Changing a minibinder against an anti-sigma factor antagonist

A phenylalanine stands out from one helix of the target, an anti-sigma factor antagonist from Planomonospora parontospora, offering its ring to a 63-residue helical minibinder. All structures and binding changes here are computed predictions, not observations.

Target: MAWANPPGSGTLSVLTGLRGAVVIVRPTGELTMSTAPYFRTRLEQAAVFNTPPRVVVDTEEITFCDSAGLDVLTAVLHEIERGGGRLVLSGRNDRLLRILKTTGMDGRLQPYATTEDAVSHLAAFE

Starting binder: MLSEKERQLLEFLKIILDESPDDETYERVMKALEKFEKQNPGETSDDVEEIKKRLKELAKRKN

Structure prediction before any mutation:
């Protein structure tokens, strides 16, 4: 149990990885008002690695997302785009996809089926 | 004196070495640190030394 302290805040943990110039951010758990500040911090950290930023959020392990969680994703997306970069989503998550469609966000945030597909797309933007 | 973005970069490099300890990450972190030191000659922050130490330890484990 001493080794089971993943980096996180409350009901959200986050792992990051690299595939070339692309940073992959994988949240596990809930994106809510209480976890949104931590998630935003982790996305902002990921965005400083490259100029312009290239970030994939792997959504597969997100178990719940409300309007506060969606607001963080869109806010960071806009910030990254202002800097000339890109943020995209990856992974199969039917509940999140439904929320994106219902809120009209699926045109900007349509997830790639796999993280590898998202990475390949962002790598072409060199 | 380091800018806020430069401090954030060093913090991210520490995070990614912990969270994604693989050969590609090591290479990317090394390159990022080399660029940082070129832009900040003479910088002796504890974060830079910690990252160098981690990279040396990871290189030994690989060998």
């Amino acid at each position: 149990m001493a080794w089971a302290n993943p980096p996180g805040s409350g009901t959200l943990s986050v792992l990051t990885g690299l595939r070339g110039a692309v940073v992959i951010v994988r949240p596990t758990g809930e994106l809510t008002m209480s976890t949104a500040p931590y998630f935003r911090t982790r996305l902002e950290q990921a965005a400083v690695f490259n100029t312009p930023p290239r970030v994939v959020v792997d959504t597969e392990e997100i178990t719940f997302c409300d309007s506060a969680g969606l607001d963080v994703l869109t806010a960071v997306l806009h910030e990254i785009e202002r800097g000339g970069g890109r943020l995209v989503l990856s992974g199969r998550n039917d509940r999140l996809l439904r929320i994106l469609k219902t809120t009209g966000m699926d045109g900007r945030l349509q997830p790639y089926a796999t993280t590898e597909d998202a990475v390949s797309h962002l790598a072409a933007f060199e | 004196m380091l800018s806020e973005k430069e401090r954030q970069l060093l913090e991210f490099l520490k995070i990614i070495l912990d969270e994604s300890p693989d050969d590609e990450t090591y290479e990317r972190v090394m390159k990022a640190l080399e660029k940082f030191e070129k832009q900040n000659p003479g910088e002796t922050s504890d974060d830079v030394e910690e990252i160098k130490k981690r990279l040396k330890e990871l290189a030994k484990r690989k060998n």

At the start, the binder's Leu9, Phe12 and Leu13 gather around that residue, the target's Phe49. The binder's Ile16 and Glu19 lie along a neighbouring target strand, and its second helix reaches the target's Arg19 and Gly20. Each variant changes the incumbent, the best binder so far, and is compared with it.

Is it correct to say that the I15N variant outperforms the incumbent in predicted binding? Result: Yes, it does. In the binder's first helix, Ile15 only grazes the target's Thr16, Arg42 and Gln45. Asparagine rests against Arg42 and hydrogen bonds to Gln45, so an amide plausibly suits this polar edge. I15N is carried forward.

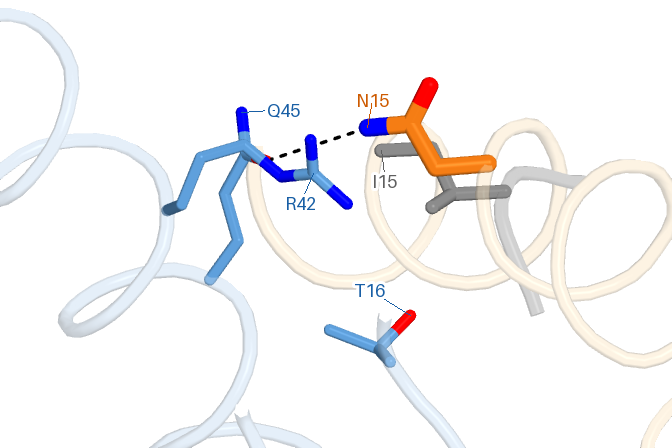
I15N near the target's Thr16, Arg42 and Gln45, with the old side chain gray, the new one orange and target residues blue. Throughout, dashed lines are the polar contacts of just the one model drawn; only those that persist from model to model count as bonds in the text.

Does V48I weaken or strengthen predicted binding? Result: Neither; it holds about steady. The binder's Val48 sits in its third helix, and neither it nor the larger isoleucine makes lasting contact with the target. The incumbent stays.

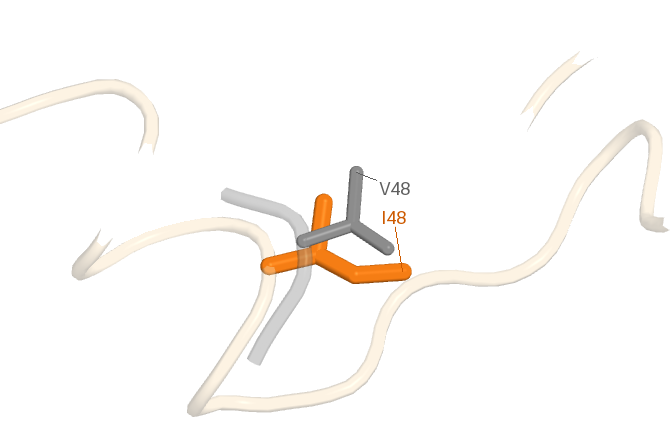
V48I, with no target residue close enough to draw.

In what direction, if any, would L13D move predicted binding? Result: Sharply downward. The binder's Leu13, in the first helix, lies against the target's Phe49, and with aspartate no reliable bound arrangement emerges. A short, charged side chain is probably a poor partner for that nonpolar ring.

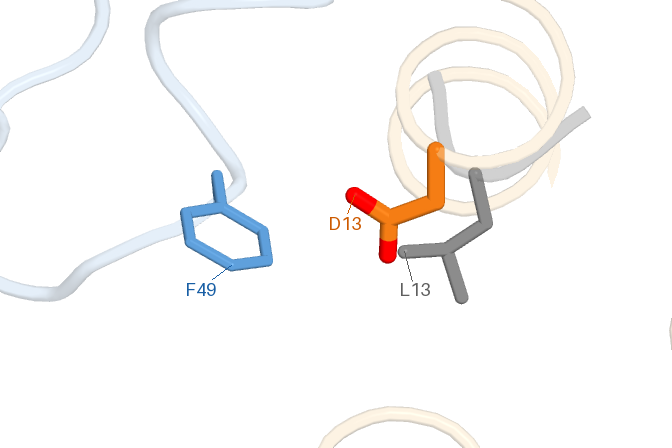
L13D laid onto the earlier pose, beside the target's Phe49.

Is the K5Y variant predicted to outperform the incumbent? Result: No, it falls far short. Early in the first helix, the binder's Lys5 leans on the target's Val48. Tyrosine leaves the placement of the binder uncertain, perhaps because a rigid ring cannot fit where a slender, flexible chain does.

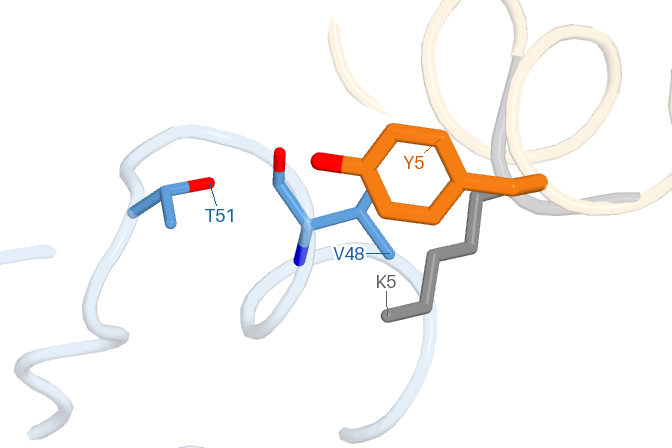
K5Y laid onto the earlier pose, near the target's Val48 and Thr51.

Does R61K weaken or strengthen modelled binding? Result: Neither; it is about level. This third-helix position keeps its positive charge and has no steady hold on the target with either residue. The change is not kept.

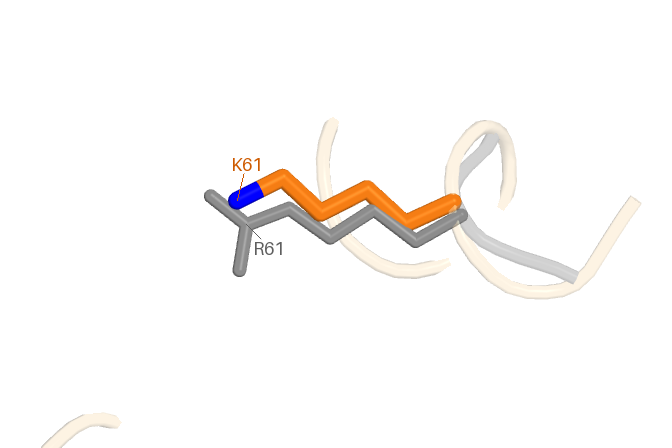
R61K, with no target residue within drawing range.

Which way, if at all, would F12P+N15L+E19D move predicted binding? Result: Far downward. In the incumbent, Phe12 nestles among the target's Val23, Gln45, Ala46 and Phe49, and Asn15 bonds to Gln45. The binder's Glu19 hydrogen bonds to the target's Thr16 and forms a salt bridge with Arg42. The variant has no dependable pose. Proline disrupts helices, leucine lacks an amide and aspartate shortens the acid's reach, but their effects cannot be separated.

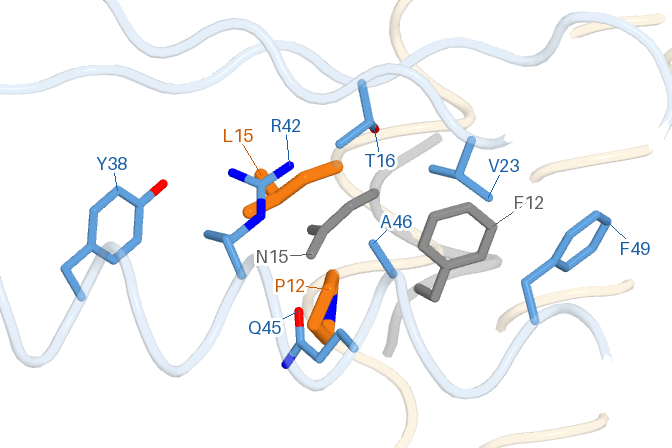
F12P and N15L laid onto the earlier pose, near the target's Arg42, Gln45, Ala46 and Phe49.

Does the F12A variant beat the incumbent in computed binding? Result: No, it does much worse. Alanine still touches the target's Gln45 but gives up the phenylalanine's contacts with Val23, Ala46 and Phe49. A lone methyl group seems too small to fill this hydrophobic hollow.

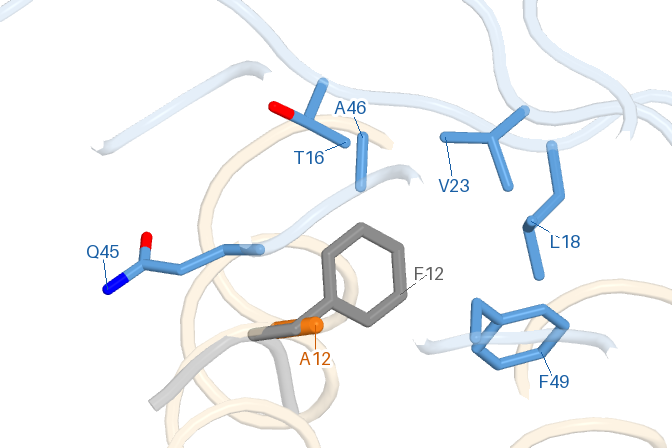
F12A among the target's Val23, Gln45, Ala46 and Phe49.

Does K5L+F12M+E19Y weaken or strengthen predicted binding? Result: It weakens it greatly. The changes replace the lysine on the target's Val48, the ring beside Phe49 and the acid paired with Arg42, and no trustworthy complex is found. Tyrosine cannot form that salt bridge, though no single change can be blamed.

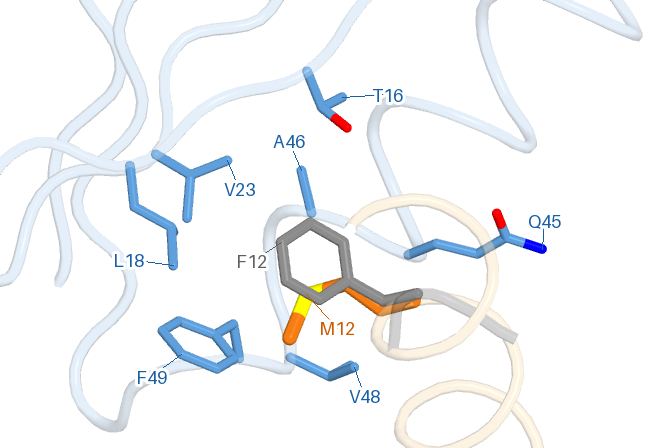
F12M laid onto the earlier pose, near the target's Leu18, Val23, Ala46 and Phe49.

In what direction, if any, would L9V+I16M+R28H move modelled binding? Result: Steeply downward. In the incumbent, Leu9 meets the target's Phe49 and Ile16 covers the strand from Thr16 to Leu18. The binder's Arg28, in the second helix, touches the target's Leu18 and Phe49 and bonds to the Gly20 backbone. Reshaping all three may spoil the fit, but the variant's pose is too uncertain to show how.

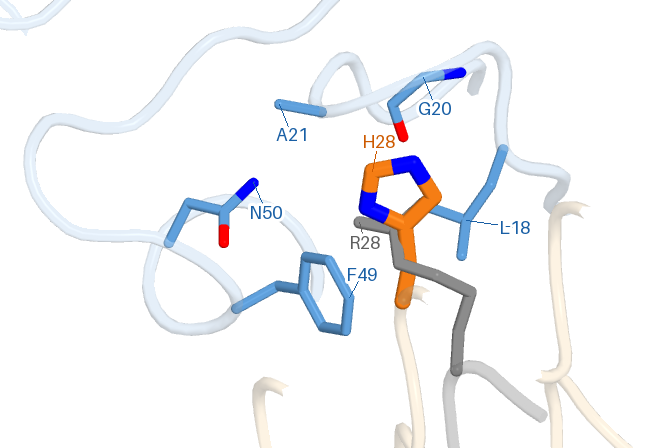
R28H near the target's Leu18, Gly20 and Phe49.

Is it correct to say that E19K improves on the incumbent's predicted binding? Result: No, it is far poorer. The binder's Glu19 touches the target's Leu15, bonds to Thr16 and pairs with Arg42. With lysine the model finds no convincing placement, probably because attraction to Arg42 turns into repulsion.

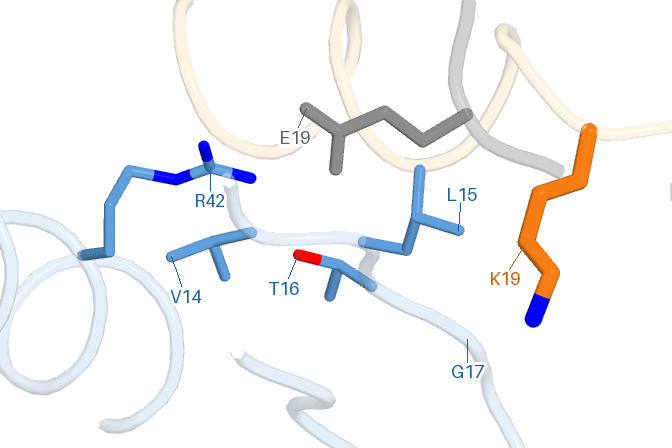
E19K near the target's Leu15, Thr16 and Arg42.

Does K5L weaken or strengthen computed binding? Result: It weakens it. Leucine only brushes the target's Val48, where lysine rests firmly, and the binder's Asn15 stops packing against the target's Arg42. As with tyrosine, a more hydrophobic residue does not help, suggesting that lysine's reach or polar tip matters.

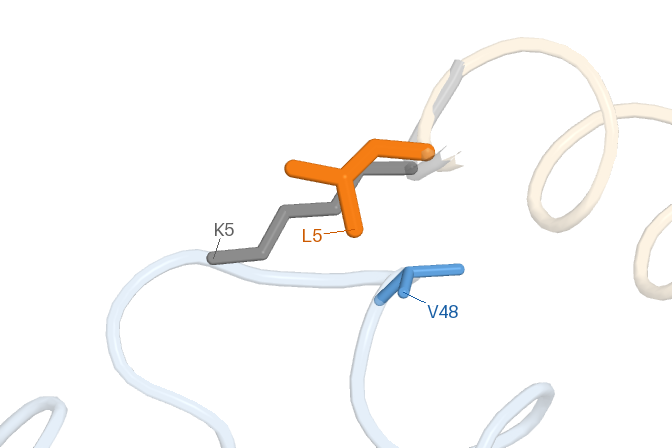
K5L beside the target's Val48.

Which way, if at all, would E11S move predicted binding? Result: It stays about put. Glutamate and serine at this first-helix position both touch the target's Gln45, so neither length nor charge appears important to that contact. The incumbent remains.

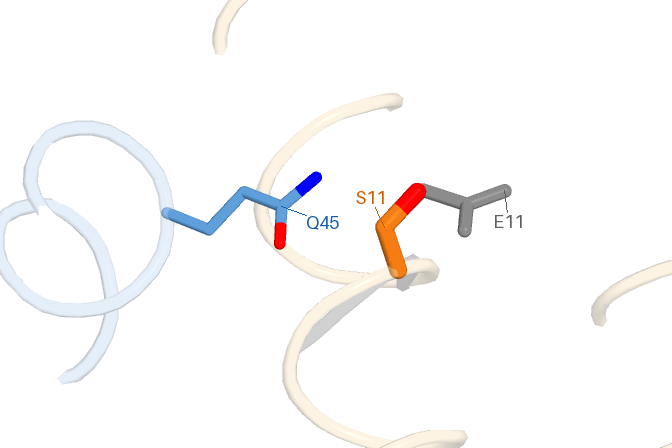
E11S beside the target's Gln45.

Is the R28E variant expected to outperform the incumbent in binding? Result: Yes, it comes out ahead. Glutamate keeps the contact with the target's Leu18 and the bond to the Gly20 backbone, while leaving Phe49 and packing against Gly20. The binder shifts, its first helix losing some contacts with the target's Gln45 and Val48, and its Asp22 and Glu24 forming salt bridges with the target's Arg19. Trading a positive charge for a negative one may ease the approach to that arginine. R28E joins I15N in the incumbent.

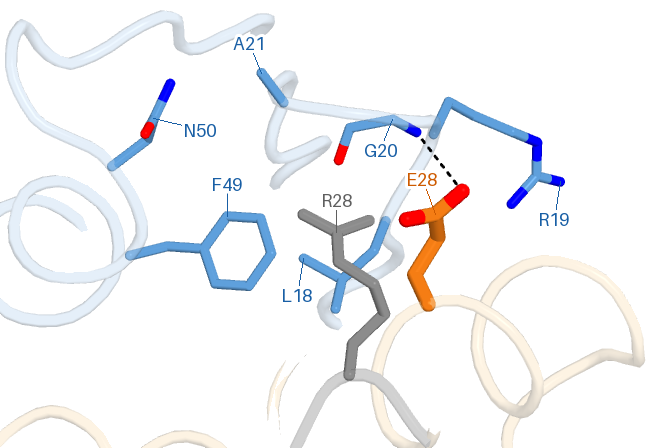
R28E near the target's Leu18, Arg19, Gly20 and Phe49.

Does R54E weaken or strengthen predicted binding? Result: It weakens it severely. Neither residue at this third-helix position has a steady target contact. Elsewhere some contacts form and others break, including the hydrogen bond from the binder's Thr25 to the target's Arg19. The contacts do not explain so large a loss, and an effect on the binder's own fold is only a guess.

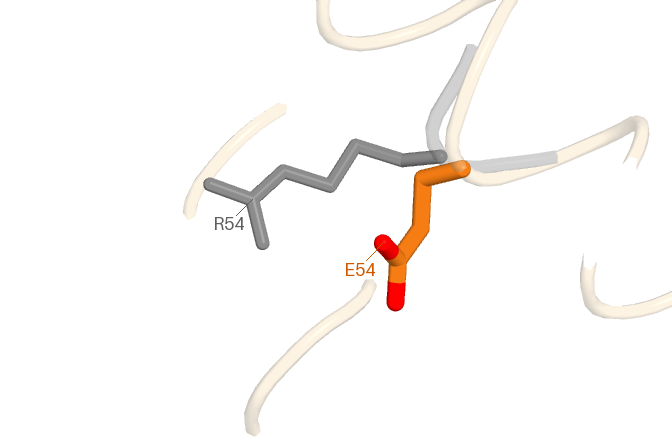
R54E, with no target residue near enough to show.

In what direction, if any, would E28Y move computed binding? Result: A long way down. Tyrosine keeps glutamate's contacts with the target's Leu18 and Gly20 and adds Phe49. However, the binder's Asp22 loses its salt bridge to the target's Arg19, and its Thr25 leaves Gly17. A bulky, uncharged residue may unsettle this region more than extra packing repays.

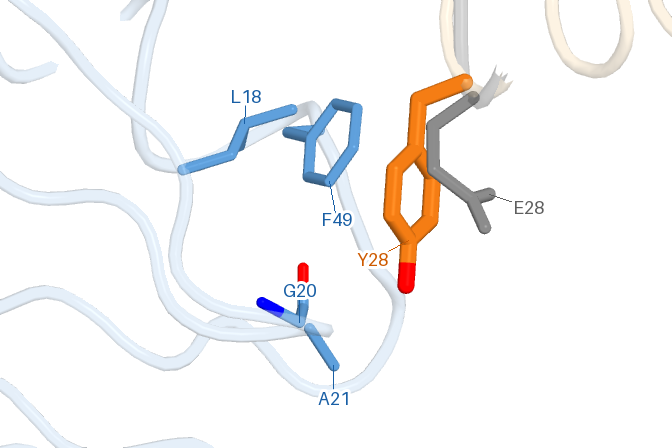
E28Y, with the old binder laid onto the new pose, near the target's Leu18, Gly20 and Phe49.

Does the E19V variant surpass the incumbent in modelled binding? Result: No, it underperforms. Valine still touches the target's Leu15 but loses the hydrogen bond to the Thr16 backbone and the salt bridge to Arg42. Together with E19K, this suggests that the acidic group is what the position needs.

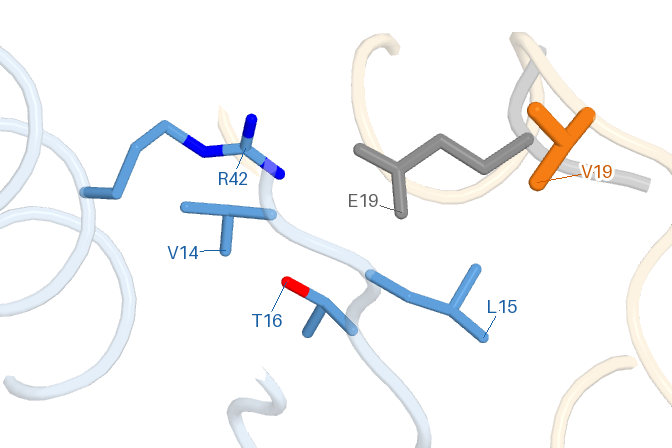
E19V near the target's Leu15, Thr16 and Arg42.

Does T25V+Y26F+E28R weaken or strengthen predicted binding? Result: It weakens it. Valine lacks the hydroxyl of the binder's Thr25, and the hydrogen bonds to the target's Arg19 and Leu18 backbone disappear. Position 26, also in the second helix, has no steady target contact either way. The restored arginine reaches the target's Phe49 and Asn50, but the binder's Asp22 loses its salt bridge to Arg19. The weakened polar network is a plausible cause, though the changes are not isolated.

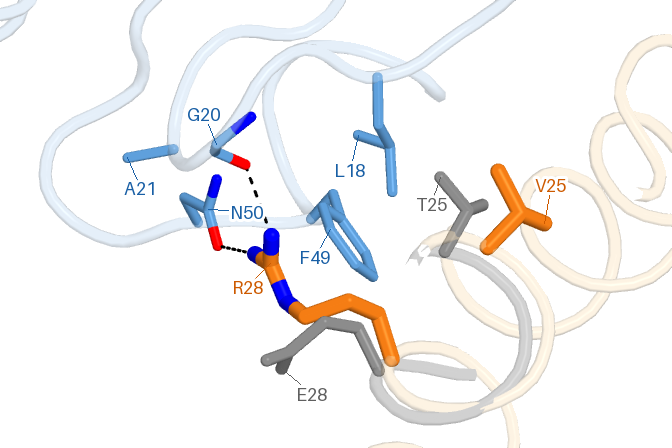
E28R and T25V, with the old binder laid onto the new pose, near the target's Leu18, Gly20 and Phe49.

Which way, if at all, would E11K+F12L+N15I move predicted binding? Result: Upward. Position 11 has no lasting target contact before or after. Leucine keeps phenylalanine's contacts with the target's Gln45, Ala46 and Phe49 but lets go of Thr16, Leu18 and Val23. The binder's Asn15 no longer holds the target in the shifted pose, and isoleucine only skims Arg42 and Gln45. These contacts do not account for the gain, and no one change can take the credit. All three are kept.

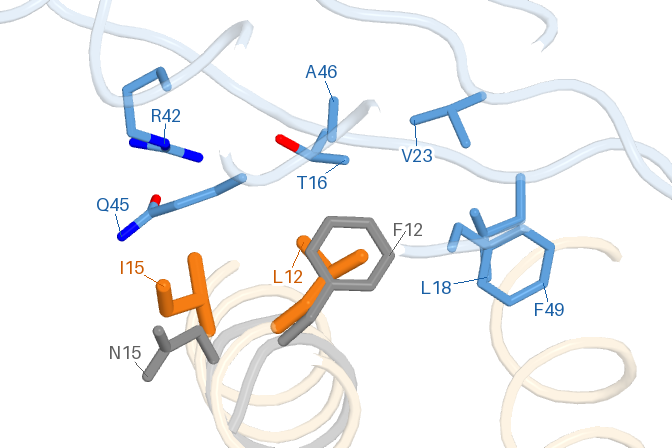
F12L and N15I near the target's Arg42, Gln45, Ala46 and Phe49.

This variant is the best overall, with a confidently modelled interface and far better predicted binding than the start. Position 15 is isoleucine again, so the net changes are E11K+F12L+R28E.

Final binder: MLSEKERQLLKLLKIILDESPDDETYEEVMKALEKFEKQNPGETSDDVEEIKKRLKELAKRKN

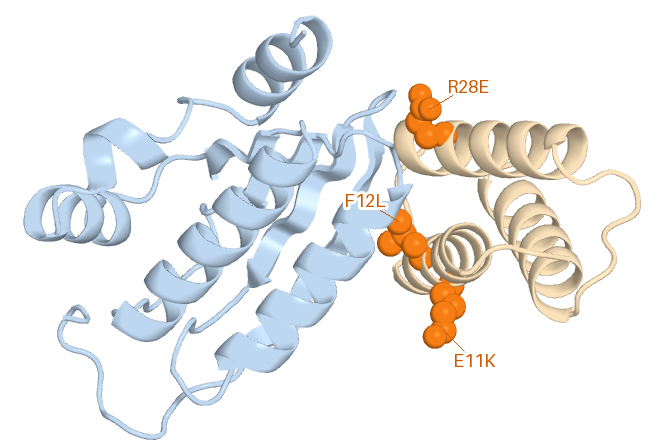
The final complex, target pale blue and binder pale orange, with side chains that differ from the start as orange spheres.

Against the target's Phe49, the predictions favor a hydrophobic cluster in the binder: leucines at 9 and 13, and a sizeable nonpolar residue at 12, either leucine or phenylalanine. Beside it, the binder's Ile16 covers the target strand, and its Lys5 ends up hydrogen bonded to the target's Thr51.

Around the target's arginines, the predictions favor acids and hydrogen bonds. The binder's Glu19 pairs with Arg42, its Asp22, Glu24 and Thr25 engage Arg19, and its Glu28 bonds to the neighbouring Gly20 backbone. Position 11 appears tolerant, and the preference at 15 seems to depend on the pose.

The predictions argue against tyrosine or leucine at binder position 5, alanine at 12, aspartate at 13, losing the acid at 19, and tyrosine at 28. Away from the interface they tolerate conservative swaps but favor keeping the binder's Arg54.